# Tuning a minibinder against a DUF413 protein

The target was a DUF413 domain-containing protein from Haemophilus influenzae, and the starting design was an 81-residue minibinder.

Target sequence: MAASFSVTRRFFDDKNYPRGFSRHGDYTIKESQVLEQYGQAFKALDLGEREPATKEEKDFVAFCRGERAAETFFEKTWNKYRTRINTKNVFTPYLVM

Starting design: SFDYIDEAIEKLLKKYEEFEKSGDLELYGELMYDMRETFSNILEEHGIEDKEDPAYKYLKKRRDEVFDLAFEARRKIKAQQ

In silico complex, binder last:
């Protein structure tokens, strides 16, 4: 039995959000909590470092690859994050993390 | 024919080759972004809405091959660190 979006540590982005996700005006409290709690798993799935195991993770990877629109709150939150850091970093937003 | 898909895939493969040759992880990030946007842009520009459309299937097959190449190259680079 595998849990969806398991993580070993909280997710931070000190380059783009040095005061944390909730202190820069970009995210609601709920969005900030999702990024902090699950962002490690989101990033690993997005970058191909982790194979999706559950239905939710497989759907998430399909969203990451442009095969699905962002439908769940997790997908919408990660999409918002990717879009905003890509605007701040022209070339390789994922690599900074 | 699917010439427009082949042309888009060739651009992705050229960026893959730049990444593979240099080992530059910034290029890996650019390639990952380009693979996602190429897929979405082709679907939108050509009105491809159905996953059973031959164009959808061909695009996905060719683009996923580039993902596999990129993942393998990145894995080898990380293993050497």

All structures and binding outcomes here were computed, not measured.

The binder faced the target with its second and third helices. From helix 2, Tyr28 lay against target Leu47 and hydrogen-bonded to its backbone, Arg36 rested on target Cys64, Arg65 and Arg82, and Phe39 covered the target loop at Gly66 and Glu67.

From helix 3, Lys60 and Arg63 formed salt bridges with target Glu67, with binder Asp64 nearby. Arg63 also hydrogen-bonded to the backbone of target Arg65. Phe67 and Phe71 leaned on that arginine, Phe71 also touched target Gly48, and Arg74 paired with target Glu49.

Each variant was compared with the parent sequence, meaning the best design up to that point.

## 1. R36V + K60D

Swapped into the parent sequence, R36V + K60D severely impaired predicted binding. Binder Arg36 had lain along target Cys64, Arg65 and Arg82, while Lys60 paired with target Glu67. The variant docked differently, with Val36 against target Phe12 and Glu36, and Asp60 grazing target Arg23. Valine lacks arginine's reach and aspartate would repel Glu67, so either could have undermined the original fit. Neither was kept.

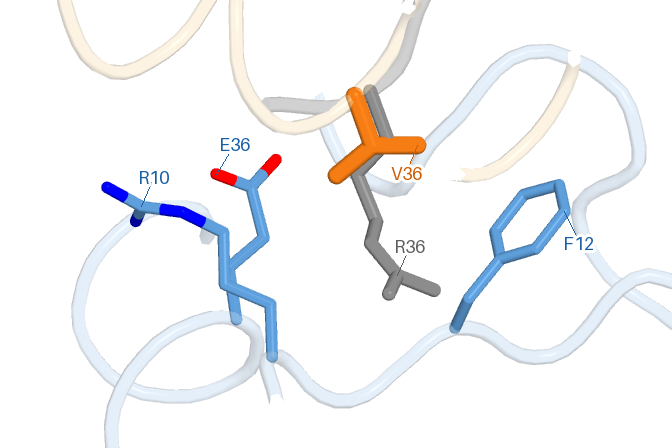
R36V near target Arg10, Phe12 and Glu36, with the designs overlaid; close-ups show old side chains in gray, new ones in orange and target residues in blue. Throughout, dashed lines are the polar contacts of just the one model drawn; the discussion ignores those that don't recur across predictions.

## 2. M32E + R63F

M32E + R63F, when placed in the parent sequence, shifted modelled binding sharply for the worse. Binder Met32 had only brushed target Asp46 and Leu47, whereas Arg63 held target Glu67 and the Arg65 backbone. A phenylalanine side chain can form neither of those polar bonds. The binder settled in another orientation, with Phe63 skimming target Arg23 and Glu32 near the like-charged target Asp14. The pair was discarded.

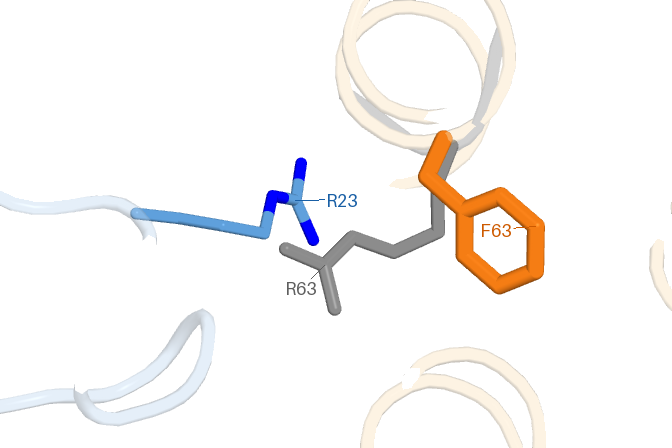
R63F beside target Arg23, with the designs overlaid.

## 3. E30Q + F71A + R74V

Per the model, binding moved downward after E30Q + F71A + R74V. Shortening binder Phe71 removed its packing on target Gly48 and Arg65, and replacing Arg74 removed its salt bridge to target Glu49. Binder Lys78 picked up Glu49, and Gln30 reached target Phe91 where Glu30 had had no stable partner. These additions apparently did not cover the losses, and the parent stood.

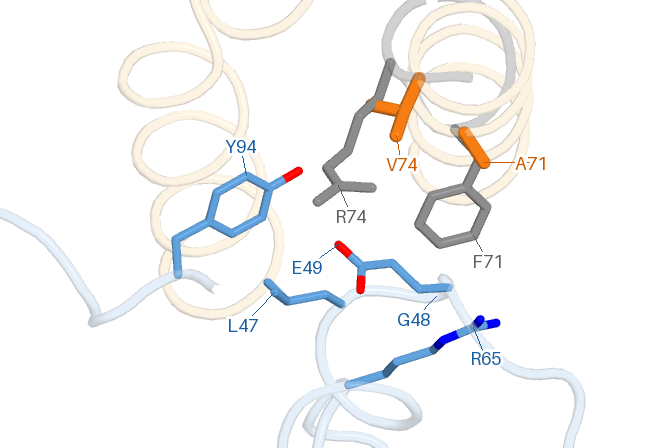
F71A and R74V with target Leu47, Gly48, Glu49 and Arg65.

## 4. Y56A + F67I

The predicted consequence of Y56A + F67I was a large loss of binding. Binder Tyr56 had made only glancing contact with target Glu67, while Phe67 lay on target Arg65. No reliable binding geometry emerged for the variant, so there were no new contacts to read. Isoleucine, which branches close to the backbone, may fit poorly against Arg65, but its effect could not be separated from that of Y56A. Both were dropped.

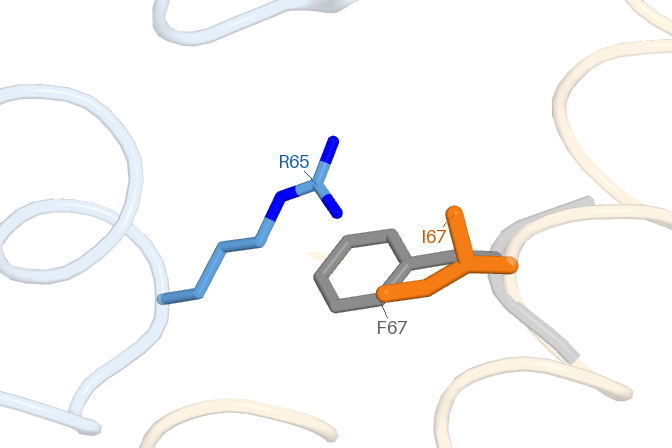
F67I beside target Arg65, with the designs overlaid.

## 5. D64S

The D64S variant lost predicted affinity. Binder Asp64 had sat near target Glu67, so removing its negative charge might have seemed helpful. Instead, Ser64 found no lasting partner and the binder shifted on the target. The contacts do not explain the loss, although the aspartate might help position the neighbouring binder residues Lys60 and Arg63. Asp64 stayed.

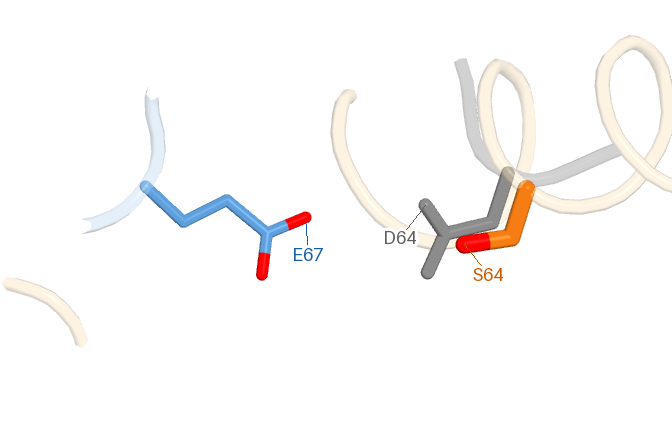
D64S near target Glu67.

## 6. M32Y + R63Q

M32Y + R63Q was expected to bind much more loosely than the parent sequence. The variant could not be placed on the target with confidence. Glutamine can donate hydrogen bonds, but it is shorter than binder Arg63 and has no charge to offer target Glu67. Tyrosine also added bulk where Met32 had lightly touched target Asp46 and Leu47. Either could have contributed, and neither was retained.

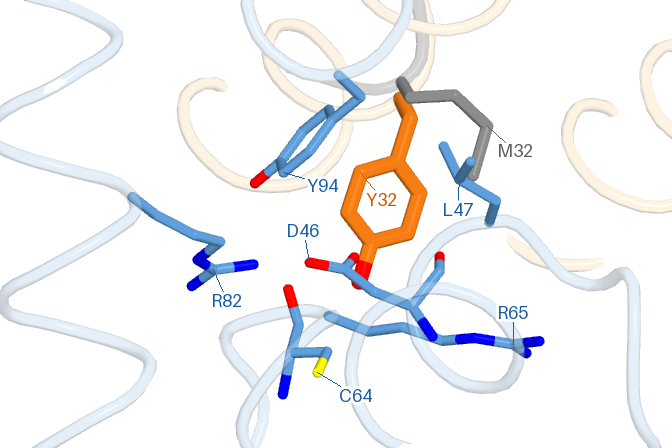
M32Y near target Asp46, Leu47, Arg65 and Arg82, with the designs overlaid.

## 7. M32K + K60R

Introducing M32K + K60R greatly weakened computed binding. The model found no dependable arrangement for the complex. K60R preserved the positive charge that had paired with target Glu67, though in a different shape. M32K put a charge where methionine had brushed target Asp46 and the hydrophobic Leu47. Burying that lysine could be costly, but neither mutation was tested alone. The parent was unchanged.

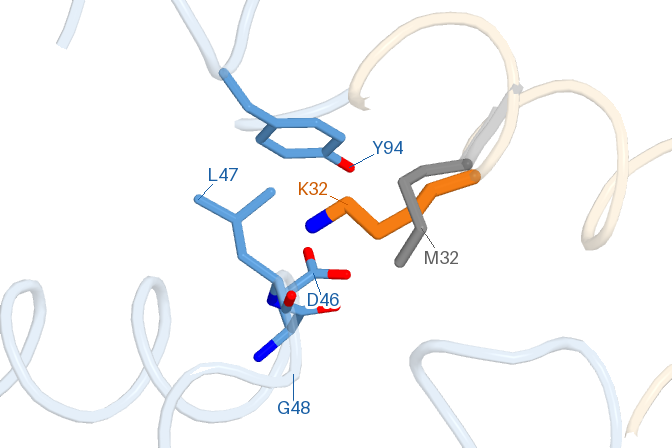
M32K near target Asp46, Leu47 and Gly48, with the designs overlaid.

## 8. R36W + R63N + F67Q

Placed in the parent sequence, R36W + R63N + F67Q pushed predicted binding steeply down. The original binder residues all converged on target Arg65: Arg36 and Phe67 by packing, and Arg63 through a backbone hydrogen bond. The mutations disturbed that cluster and removed a positive partner of target Glu67, which may be why no trustworthy pose remained. None went forward.

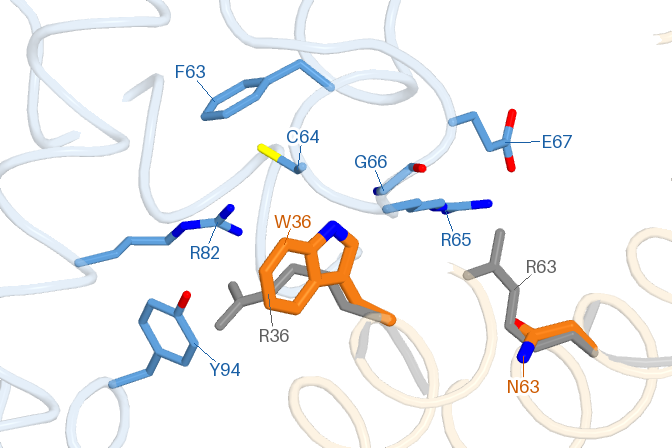
R36W and R63N around target Cys64, Arg65, Gly66, Glu67 and Arg82, with the designs overlaid.

## 9. R63Y

According to the model, binding fell far below the parent's after R63Y. This mutation alone left the binder without a well-defined position on the target. Tyrosine is long and can donate a hydrogen bond, but it is rigid and uncharged. Binder Arg63 therefore seemed to matter for its ability to pair with target Glu67 while also reaching the Arg65 backbone. The arginine stayed.

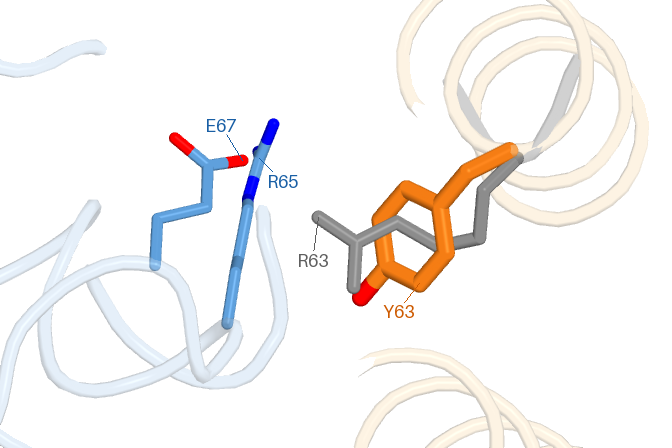
R63Y beside target Arg65 and Glu67, with the designs overlaid.

## 10. L25Q + Y58R

For L25Q + Y58R, the computed result was a gain in binding. Neither binder position, on helix 2 and helix 3 respectively, touched the target consistently before or after. Elsewhere, binder Lys78 formed a salt bridge with target Glu49, but that bridge had also appeared in the weaker variant 3. The contacts thus offer no clear explanation, and the effect may have been indirect. Both mutations entered the parent sequence.

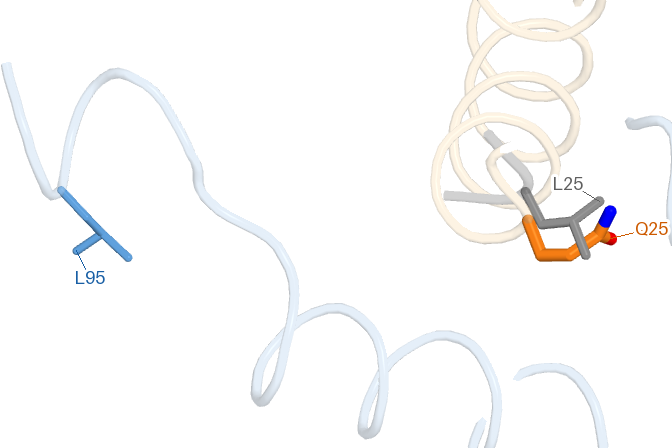
L25Q with target Leu95.

## 11. Y28F + Y56L + F67M

The Y28F + Y56L + F67M variant gained predicted affinity. Binder Phe28 still packed on target Leu47, without tyrosine's hydrogen bond to the backbone. Met67 took over the contact with target Arg65, and Leu56 gave up a marginal one with target Glu67.

The binder also shifted. On helix 2, Glu26 gained a salt bridge to target Lys15, Gly29 a backbone hydrogen bond to target Arg82, and Met32 firmer contact with Leu47. On helix 3, Lys60 lost its packing on Glu67, and Arg63 and Phe71 lost theirs on Arg65. Better seating of helix 2 may have outweighed those losses, though no single mutation can be credited. All three were carried forward.

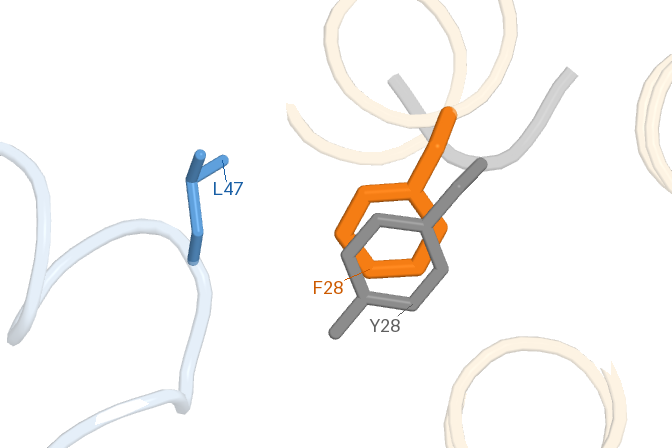
Y28F against target Leu47.

## 12. G29E

G29E was predicted to bind more tightly than the parent sequence. Binder Gly29 had offered only a backbone hydrogen bond to target Arg82. Glutamate kept that bond, added a salt bridge to target Lys43 and packed against target Leu47. The gain plausibly came from putting a side chain where there had been none, with its carbon stem beside the leucine and its acidic tip at the lysine. Glutamate also favors helices more than glycine does. G29E joined the parent.

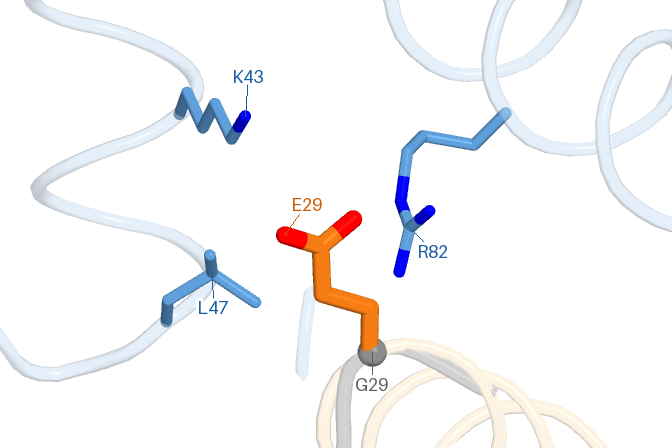
G29E with target Lys43, Leu47 and Arg82.

## 13. Y33F + R74H

Swapping in Y33F + R74H impaired modelled binding. Binder Phe33 packed on target Arg82, Thr83 and Asn86, just as Tyr33 had in the parent. The visible change was at binder position 74, where arginine had formed a salt bridge with target Glu49 and a hydrogen bond to the Leu47 backbone. The shorter, mostly neutral histidine merely rested on Glu49. That looks the likelier cause, although the missing tyrosine hydroxyl could also matter. Neither mutation was adopted.

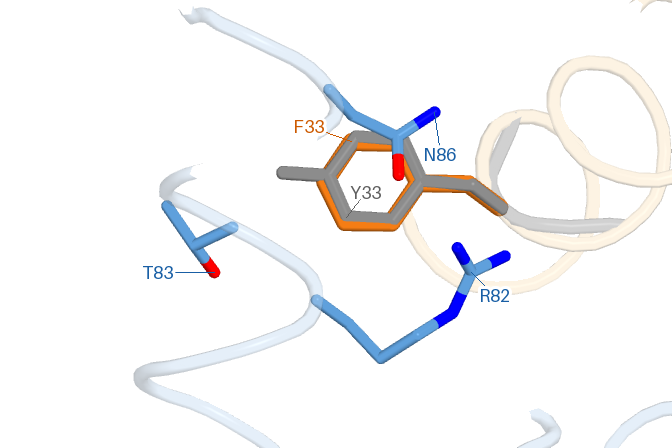
Y33F against target Arg82, Thr83 and Asn86.

## 14. E26Q + F39L + F71W

E26Q + F39L + F71W, added to the parent sequence, made predicted binding far less favorable. Neutralizing binder Glu26 broke its salt bridge with target Lys15, leaving Gln26 only faintly in touch with that lysine and target Asn89. Leu39 still covered target Gly66 and Glu67. Trp71 kept target Gly48, reached Arg65 and hydrogen-bonded to the Leu47 backbone.

Elsewhere, binder Arg74 lost its own bond to that backbone, Lys60 its bridge to Glu67, and Ser40 its contact with Gly66. The new tryptophan contacts apparently could not repay losses spread across the interface, and the variant was set aside.

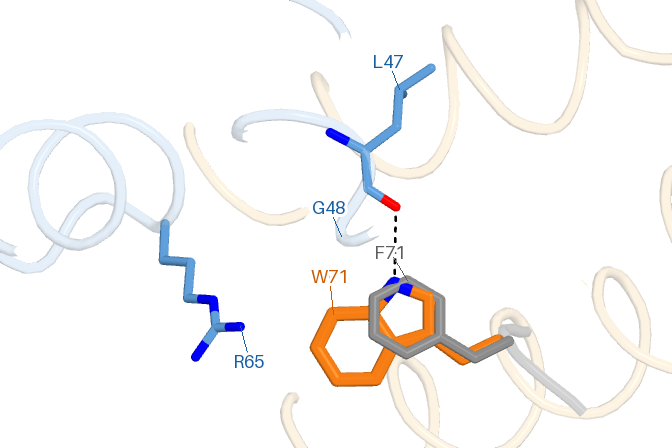
F71W with target Leu47, Gly48 and Arg65.

## 15. R63A

Computed binding dropped steeply after R63A. Alanine can reach neither target Glu67 nor the Arg65 backbone, and no convincing complex was obtained. Since both a small residue here and a large one in variant 9 fared badly, crowding was an unlikely common cause. The missing charge and hydrogen bond fit both results better. Binder Arg63 was retained.

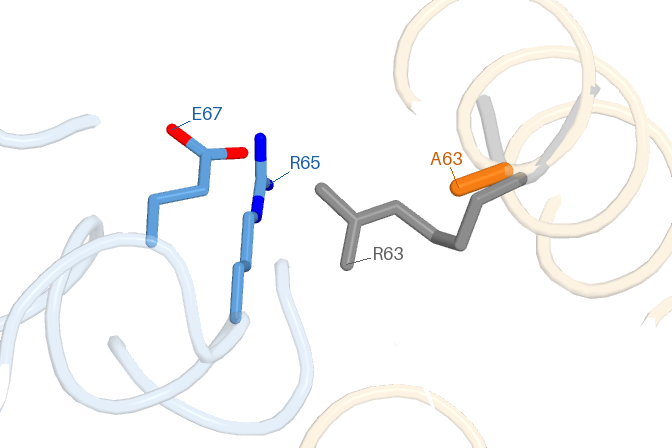
R63A beside target Arg65 and Glu67, with the designs overlaid.

## 16. F28V + R63F

The modelled effect of F28V + R63F was a major loss of binding. Binder Phe28 had rested on target Leu47, and Arg63 had gripped target Arg65 and Glu67. The variant took up a different orientation in which neither new side chain kept a partner. Losing Arg63 could account for this by itself, so the result said little about valine at position 28. The parent was kept.

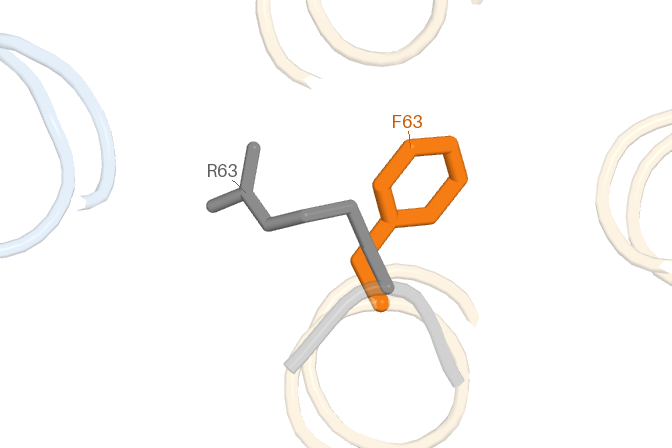
R63F with the designs overlaid and no target residue near enough to draw.

## 17. E26N + E29R + F39L

The E26N + E29R + F39L variant lost much of its predicted affinity. Its placement on the target was too uncertain to interpret. In the parent, binder Glu26 and Glu29 had paired with target Lys15 and Lys43. Asparagine removed the first charge, and arginine reversed the second near both Lys43 and target Arg82, which probably made this patch repulsive. F39L, which shrank the side chain over target Gly66 and Glu67, may have contributed too. None was kept.

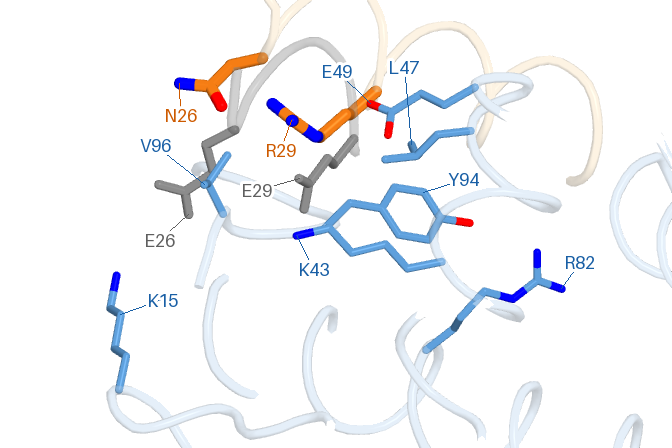
E26N and E29R near target Lys15, Lys43, Leu47 and Arg82, with the designs overlaid.

## What the predictions favor for this target

The best design was variant 12, carrying L25Q + Y28F + G29E + Y56L + Y58R + F67M. It was predicted to bind far better than the start, with a confidently modelled interface.

Final design: SFDYIDEAIEKLLKKYEEFEKSGDQELFEELMYDMRETFSNILEEHGIEDKEDPALKRLKKRRDEVMDLAFEARRKIKAQQ

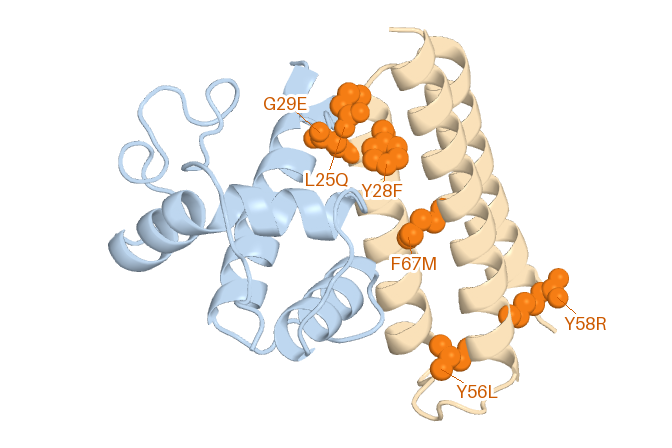
The whole final complex, with the target pale blue, the binder pale orange and side chains that differ from the start shown as orange spheres.

The predictions most clearly favored arginine at binder position 63, engaging target Glu67 and the Arg65 backbone. Every variant that replaced it fared far worse. They also favored positive partners for the target's acidic residues: Lys60 for Glu67, Arg74 for Glu49 and Arg36 for Asp46. Those positions were only changed alongside others, so the evidence is less direct.

On helix 2, the target's lysines were best met by acids, with Glu29 facing Lys43 and Glu26 facing Lys15. Of these, only Glu29 showed its predicted benefit in isolation.

Between the charges, the favored design used hydrophobic and aromatic packing. Binder Phe28 and Met32 lay on target Leu47, Tyr33 on the helix bearing Arg82, Phe39 on the Gly66 loop, Met67 on Arg65 and Phe71 on Gly48.

The predictions argue against neutralizing or reversing the paired charges, and against assuming that a like-charge neighbour such as binder Asp64 is expendable. They also suggest caution with charged or bulky residues at position 32 and with shrinking the aromatic side chains at 39 and 71, although those mutations were never tested alone.